Changing a nanobody against a Trichomonas vaginalis thioredoxin family protein

The target, a thioredoxin family protein from Trichomonas vaginalis, or possibly one domain of it: MKEDPAVKTFKGTFEELKALVQQSHKLFVVDFFANWAIPSKRLLPHLSEIAKEHPDVEVIRIDIDKNEDISDHYQIVSVPHIKLLKSVTNNDFMEVAFVNGCQPDAIRSKIAQFN

The starting nanobody, numbered sequentially along its chain: QVQLVESGGGLVQAGGSLRLSCAVSGRTDSIVRVGWFRQAPGKEREFVATISWRRGSTLYADSVKGRFTISRDTAKNMVFLQMNSLKIEDTALYYCAVLDSDVDSDEDSEFGMDYWGQGTQVTVSS

Structure prediction before any mutation:
């Protein structure tokens, strides 16, 4: 896990991500990031702030280069790309919203709408 | 353990095209991603394009979308950058770089890349 306790770096498979979301029943804010992308680096401190503002929301990051099965599943074509995920019945989860790019206020707005 | 040699740079008029090549040699079985980066005089190095080695998926900087195409030939260990509709602001030293799964990259590695080439100069004139 990276050094920010409010924003965890996810290192599992897609099946492990699915299980994590299903068991939590929280809204997940998932930042698909890459270390080679400056806007991804710019977003991280804002995600830390957002996580502290919303302790009832789970904020995690997924490195698209270290989790290619997940990034291919979601067809990630730009970074940062932020998905909001929530568990649903039938042991699955759904994407309720997304934000493209380093747009912290857009992320806050989506959290307010879907939390 | 990985060596990178860029080629294909040169002088070209605005609106023209160039194709850059990156030859990747050494231990290549753990390559995850190859990218192109550039640095203009007096500016910081910036991301241009990347390609996933195994899956071929690509990402581009906004400034080059629609004009540049990254591709790779895994059998020949080559990566290419086709640059069309070149602009004066594309003038830069162009580097290829490799992300390698077997290298324990520190958090401070530039752009998270493990190996860098020496660069090839692209100069776009009016």
């Amino acid at each position: 896990m990276k050094e920010d306790p409010a924003v965890k770096t996810f290192k599992g498979t897609f099946e492990e991500l699915k299980a994590l979301v299903q068991q939590s029943h929280k809204l997940f804010v998932v930042d698909f990031f890459a270390n080679w992308a400056i806007p991804s680096k710019r977003l991280l401190p804002h995600l830390s702030e957002i996580a502290k503002e919303h302790p009832d929301v789970e904020v995690i990051r997924i490195d698209i280069d270290k989790n290619e099965d997940i990034s291919d599943h979601y067809q990630i074509v730009s970074v940062p790309h932020i998905k909001l995920l929530k568990s649903v019945t039938n042991n699955d989860f759904m994407e309720v919203a997304f934000v493209n790019g380093c747009q912290p206020d857009a992320i806050r707005s989506k959290i307010a709408q879907f939390n | 353990q990985v060596q990178l040699v860029e080629s294909g740079g040169g002088l070209v008029q605005a609106g023209g095209s160039l194709r850059l090549s990156c030859a990747v040699s050494g231990r290549t079985d753990s390559i995850v991603r190859v990218g192109w980066f550039r640095q203009a005089p007096g500016k910081e190095r910036e991301f241009v394009a990347t390609i996933s080695w195994r899956r071929g998926s690509t990402l581009y900087a906004d400034s080059v979308k629609g004009r540049f195409t990254i591709s790779r030939d895994t059998a020949k260990n080559m990566v290419f950058l086709q640059m069309n509709s070149l602009k004066i602001e594309d003038t830069a030293l162009y580097y290829c770089a490799v992300l390698d799964s077997d290298v324990d990259s520190d958090e401070d590695s530039e752009f998270g890349m493990d190996y860098w080439g020496q660069g090839t100069q692209v100069t776009v004139s009016s």

All structures and binding effects described here come from computational prediction, and none is a measurement.

1. Q: With the starting nanobody as the template, what do R33Y in CDR1 and F111I in CDR3 do?
A: The pair is predicted to be deleterious, and the template stands. In the template, binder R33 forms a salt bridge with target D65, and both R33 and F111 lie against target W36. The mutant cannot be placed reliably on the target, so its contacts are unknown. Tyrosine lacks the charge needed for the bridge, a plausible cost, but either change could be responsible.

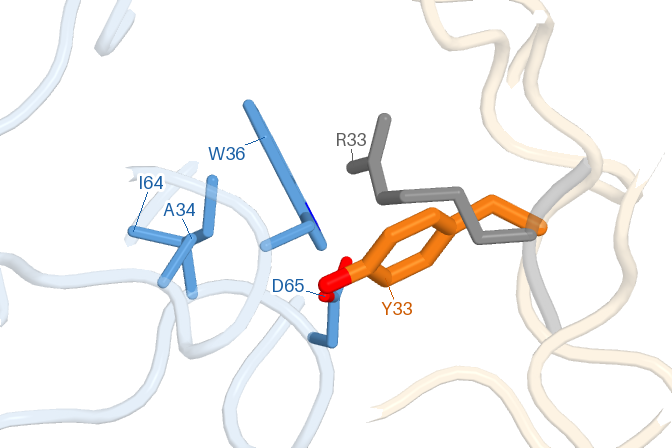
R33Y near target W36, I64 and D65, with the mutant overlaid on the template's pose, the old side chain gray, the new one orange and target residues blue. These views use one predicted model apiece and draw its polar contacts as dashes; the description keeps to bonds found in a majority of the models.

2. Q: How does the binder fare with R55I and T58A, both in CDR2?
A: It ranks higher, and this mutant becomes the template. Binder R55 had a salt bridge to target D72 and a hydrogen bond to the backbone of target E68. Isoleucine gives up both but still rests against these helix residues, while binder R54 gains a salt bridge to target D69. Position 58 makes no consistent contact before or after. The new bridge may compensate for the old, though neither change can be credited alone.

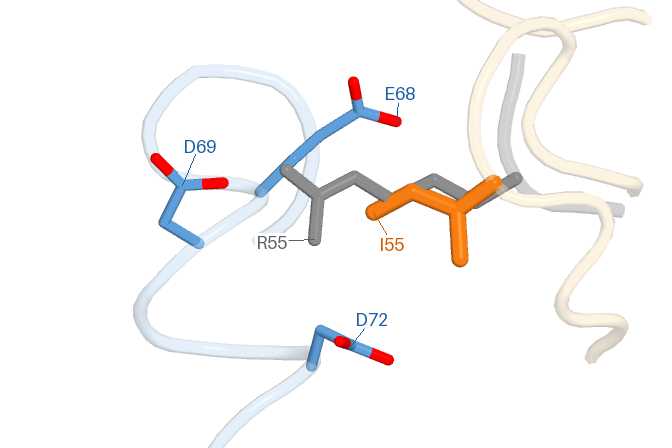
R55I beside target E68, D69 and D72.

3. Q: What follows from combining I55G in CDR2 with F111I in CDR3?
A: The mutant ranks much higher and takes over as the template. G55 loses the contacts with target E68 and D72, and binder R54 loses salt bridges to target E68 and D69. I111 still meets target W36, but without the backbone hydrogen bond to it or the contact with target I38 that F111 had in the preceding template. These losses do not explain the gain. Since F111I is tolerated here, R33Y becomes the likelier problem in mutant 1.

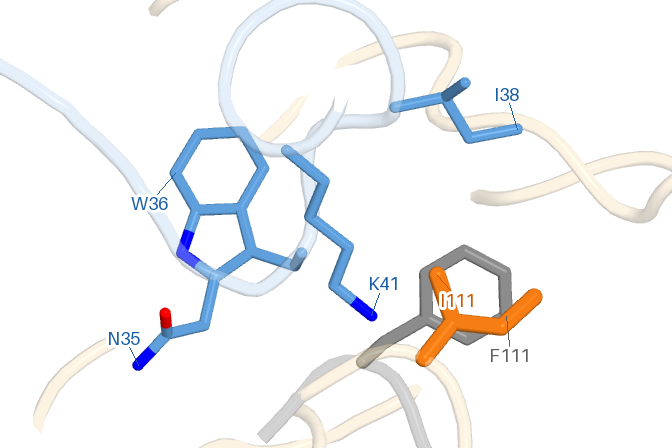
F111I with target N35, W36, I38 and K41.

4. Q: What is the effect of L99K and I111W, both in CDR3?
A: Together they are predicted to be neutral, so the template is unchanged. K99 keeps leucine's contact with target D65 and adds a salt bridge to target D63, and binder R54 regains its bridge to target E68. W111 only grazes target N35 and W36, whereas isoleucine sat against W36. Gains and losses may cancel, or exposed charge pairs may be worth little because water already satisfies them well.

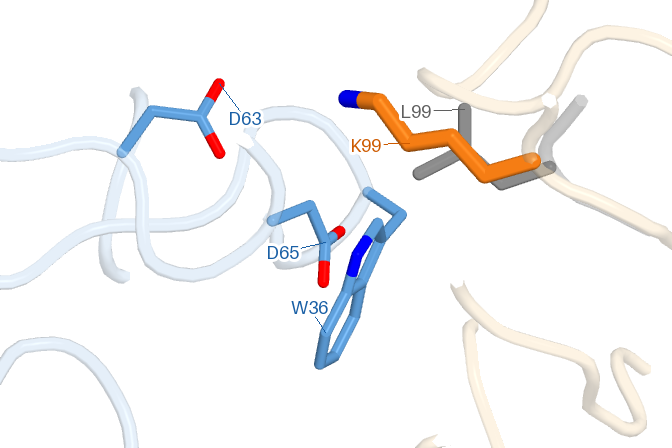
L99K near target W36, D63 and D65.

5. Q: What happens with the single change S57R in CDR2?
A: It is predicted to be beneficial, and it joins the template. Serine only brushed target D72. Arginine forms a salt bridge with that helix residue and also lies along target Q75 and V77 in the following loop. Binder S52 loses its hydrogen bond to target E68, but the exchange appears worthwhile, probably because arginine supplies both a complementary charge and a long surface for packing.

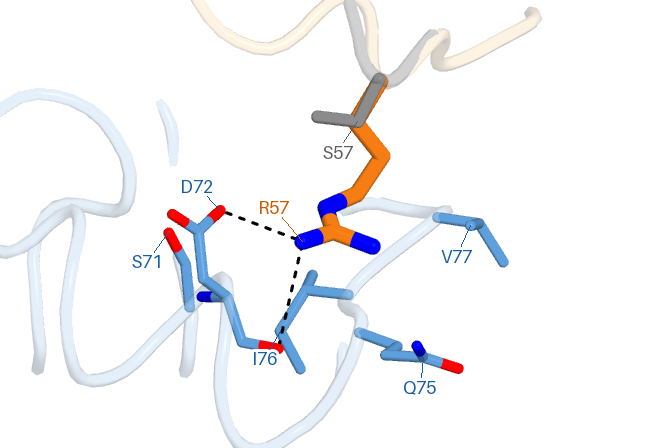
S57R with target D72, Q75 and V77.

6. Q: Where does a mutant with T50G in CDR2 and S109K in CDR3 rank?
A: Lower than the template, which stays. Binder T50 touched target W36, and S109 made a backbone hydrogen bond with target K41; neither replacement holds a contact. Binder F47 also leaves target A37 and R57 leaves target V77, although S52 recovers its bond to target E68. Glycine may open a gap beside the tryptophan, and lysine may be unwelcome near another lysine, but the effects cannot be separated.

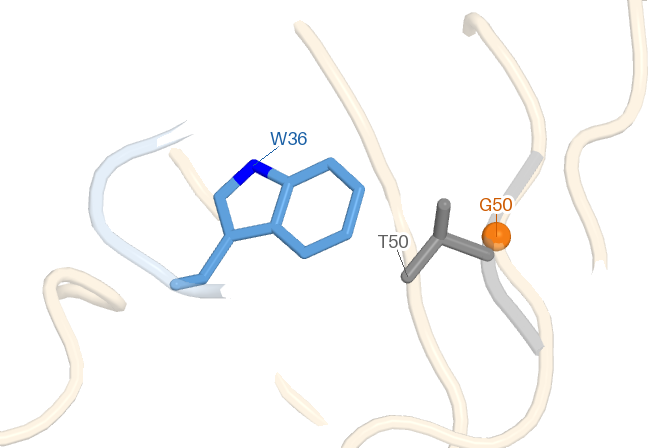
T50G next to target W36.

7. Q: And if the same positions receive T50M and S109Q?
A: The prediction is strongly deleterious, and neither is kept. M50 still touches target W36, and Q109 preserves the backbone hydrogen bond with target K41. Around them, however, binder L59 loses target W36 while gaining I76, F47 loses target A37, and R57 loses target V77. One reading is that the longer methionine crowds the tryptophan and displaces neighboring contacts, although glutamine may contribute.

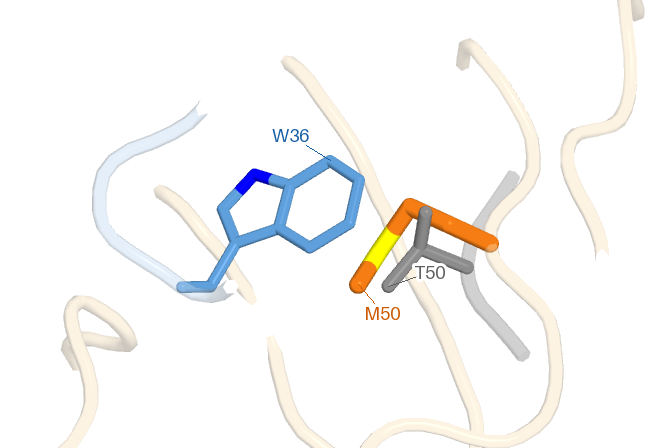
T50M next to target W36.

8. Q: What comes of L59G in CDR2 together with I111M in CDR3?
A: This mutant ranks far lower and is set aside. In the template, binder L59 fits against target W36, I64, V77, S78 and V79, a largely hydrophobic patch built from loops, whereas I111 now only skims target N35 and K41. No trustworthy complex emerges for the mutant. Removing the well-packed leucine is the likelier cause, though it is not tested alone.

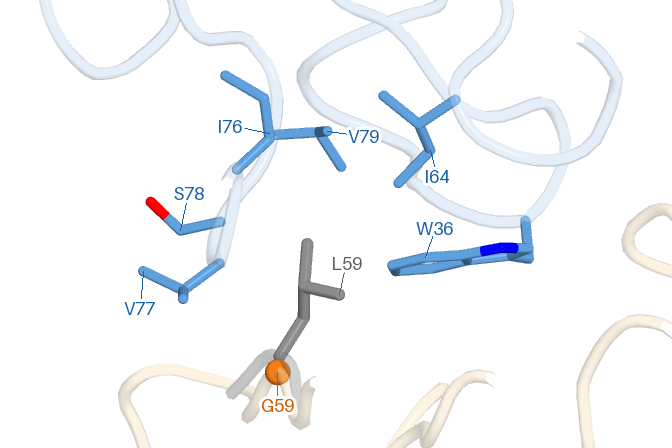
L59G among target W36, I64, V77, S78 and V79.

9. Q: What does R57K do in CDR2?
A: The change is predicted to be deleterious, so arginine stays. Lysine retains the salt bridge with target D72 but loses arginine's packing against target D72, Q75 and V77. Charge therefore seems to be only part of what this site rewards. Arginine's broad, flat guanidinium group can cover surface that lysine's small tip cannot.

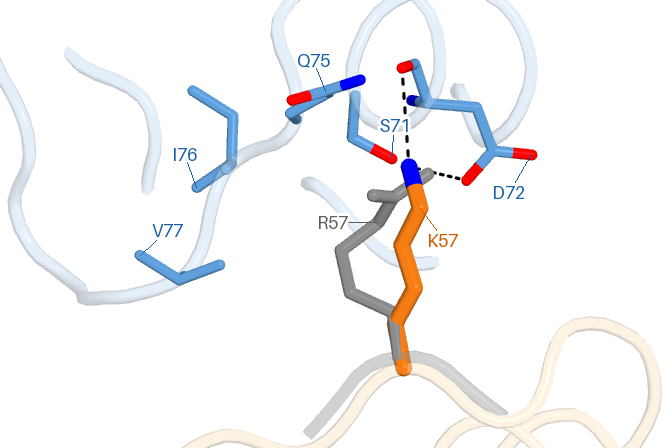
R57K with target D72, Q75 and V77.

10. Q: How do R33F in CDR1 and E110K in CDR3 affect the ranking?
A: The mutant falls far below the template, which is retained. Binder R33 touched target W36 and paired with target D65, while E110 had only a glancing contact with target K41. The mutant's position on the target is too uncertain to read contacts from. Phenylalanine cannot form the salt bridge, echoing mutant 1, but reversing a charge near target K41 could also hurt.

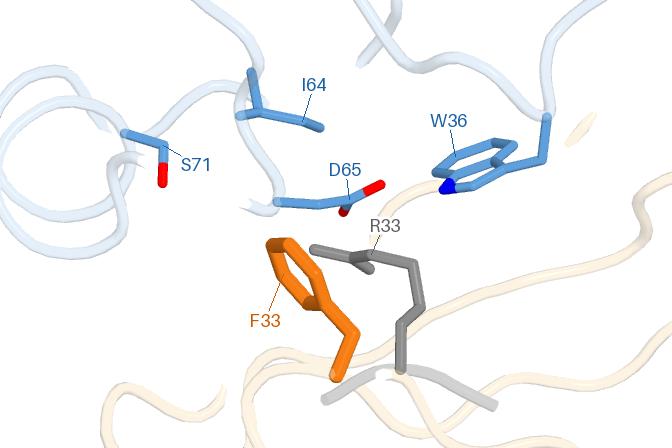
R33F near target W36, I64 and D65.

11. Q: What about M113Y on its own, in CDR3?
A: It is predicted to be strongly deleterious, and methionine remains. Tyrosine keeps the contact with target W36 and also reaches target D65, making a hydrogen bond to it. Yet binder V32 loses target D65, R33 loses target W36, and F47 loses target A37. The rigid ring probably disturbs an arrangement that flexible methionine accommodates, at a cost the new hydrogen bond cannot repay.

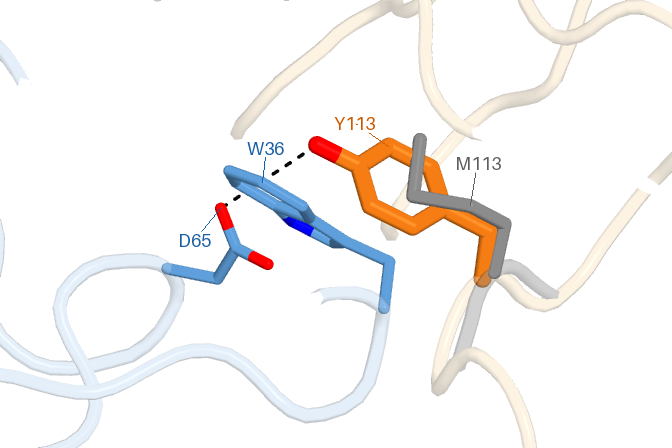
M113Y with target W36 and D65, the template overlaid on the mutant's pose.

12. Q: How does the CDR3 change S109G turn out?
A: It is predicted to be neutral and is not adopted. The backbone hydrogen bond with target K41 fades to a slight touch, while binder I111 gains contact with target W36. Either these offset each other or the bond matters little. Serine is evidently dispensable, which points tentatively toward position 50 in mutants 6 and 7, though glycine does not show how larger residues behave at 109.

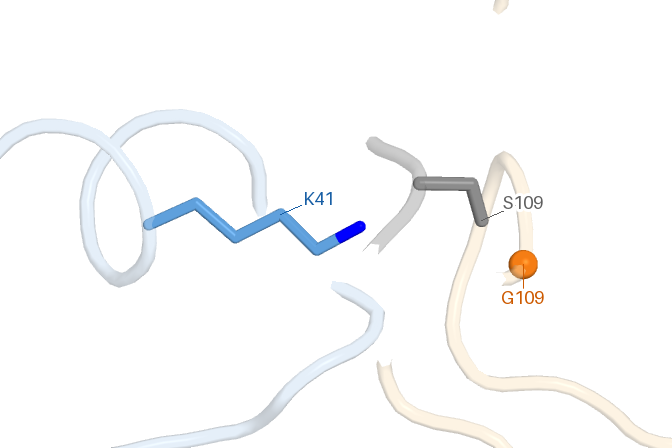
S109G beside target K41.

13. Q: What results from R33G in CDR1 with D108Y in CDR3?
A: The mutant ranks much lower, leaving the template in place. Binder D108 had no lasting contact with the target, whereas glycine at 33 removes the side chain that met target W36 and D65. Again there is no dependable model of the complex. That recurs with tyrosine, phenylalanine and glycine at 33, suggesting that arginine is important, although each comes with a second change.

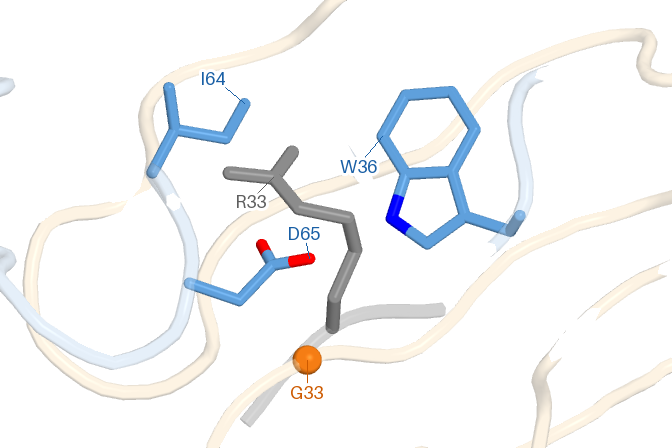
R33G near target W36, I64 and D65.

14. Q: Where does R57Q in CDR2 leave the binder?
A: It ranks lower, and the template keeps R57. Glutamine is polar and fairly long, but uncharged. The salt bridge with target D72 disappears, and only faint contacts with target Q75, I76 and V77 remain. Together with the lysine result, this suggests that the site wants charge and close packing at once.

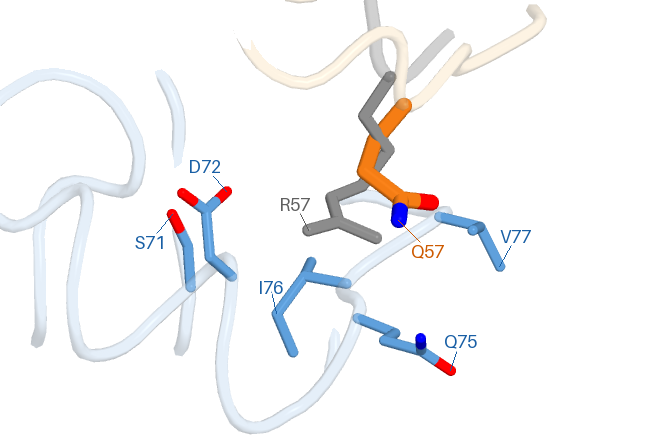
R57Q with target D72, Q75, I76 and V77.

15. Q: What is the effect of R57S in CDR2 plus E107T in CDR3?
A: The combination is predicted to be deleterious and is dropped. Restoring serine at 57 gives up the contacts with target D72, Q75 and V77, and threonine loses the contact binder E107 made with target N35. Undoing the change of mutant 5 could account for the decline, so this says little about position 107.

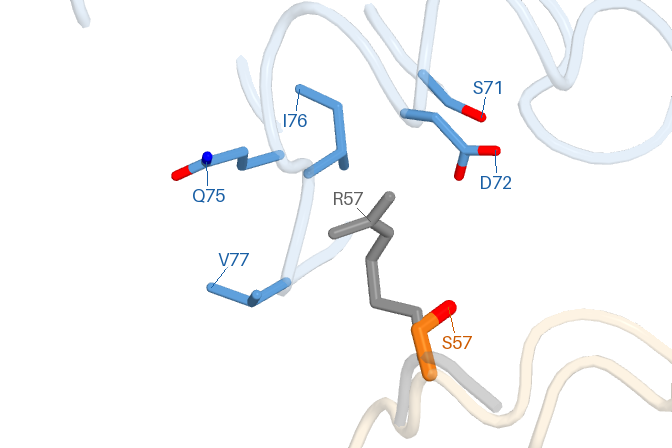
R57S with target D72, Q75 and V77.

16. Q: How do T50I in CDR2 and E110L in CDR3 compare with the template?
A: They rank far lower, and both are left behind. I50 still meets target W36, while L110 loses the marginal contact with target K41. Binder R33 gains a hydrogen bond to the backbone of target I64 but loses target W36; V32 loses target D65, and F47 loses target A37. As with methionine, extra bulk at 50 may unsettle the fit around the tryptophan, though losing the charge at 110 could matter too.

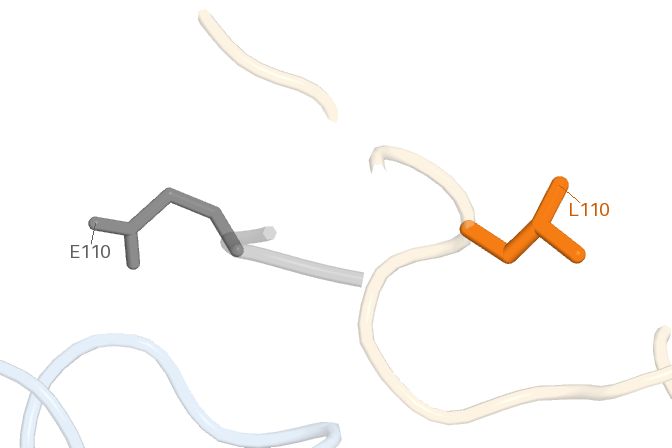
E110L, with the template overlaid on the mutant's pose and no target residue near enough to be drawn.

17. Q: What do D106P and E107Y do in CDR3?
A: The predicted effect is neutral, and the template stays. Position 106 has no regular contact with the target as either aspartate or proline, and Y107 rests against target N35 just as glutamate did. This stretch of the loop appears to tolerate quite different chemistry without needing either negative charge.

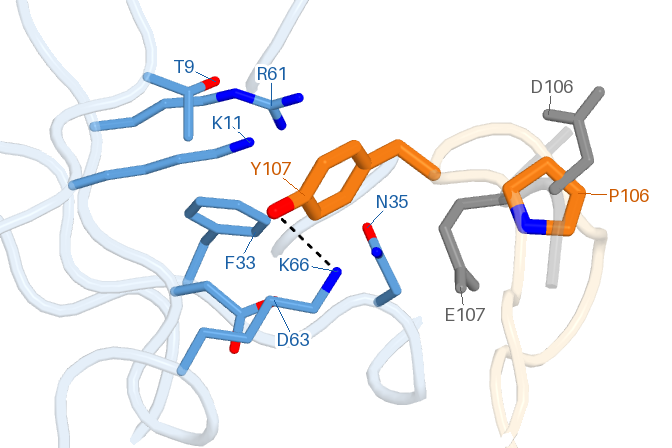
E107Y and D106P, with nearby target residues including N35, R61, D63 and K66.

The best design overall is mutant 5, which carries R55G, S57R, T58A and F111I relative to the start. It ranks far higher than the starting nanobody, and its interface is predicted with confidence.

Its sequence is: QVQLVESGGGLVQAGGSLRLSCAVSGRTDSIVRVGWFRQAPGKEREFVATISWRGGRALYADSVKGRFTISRDTAKNMVFLQMNSLKIEDTALYYCAVLDSDVDSDEDSEIGMDYWGQGTQVTVSS

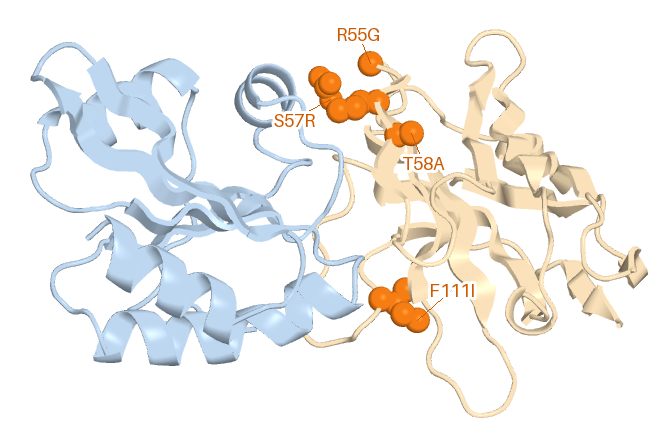
The whole final complex, with the target pale blue, the binder pale orange and the side chains that differ from the start shown as orange spheres.

The predictions favor a binder that fits closely around target W36, using framework F37 and F47 together with R33, T50, L59 and M113. Small threonine at 50, flexible methionine at 113 and a hydrophobic leucine at 59, which also covers target I64 and V77 to V79, appear to suit that fit. They also favor arginines facing the target's aspartates: R33 at D65, supported by binder V32 and L99, and R57 at D72, where it also lies along target Q75 and V77. The evidence is most direct for 57 and 113, since the other positions are changed only in pairs or not at all.

Binder positions 106, 107 and 109 appear more forgiving, and the best design needs no side chain at 55. The predictions argue against replacing R33 or R57, stripping the side chain from 50 or 59, and adding bulk at 50 or 113. Against this target, an extra hydrogen bond is not expected to help if it comes at the expense of the packing around W36.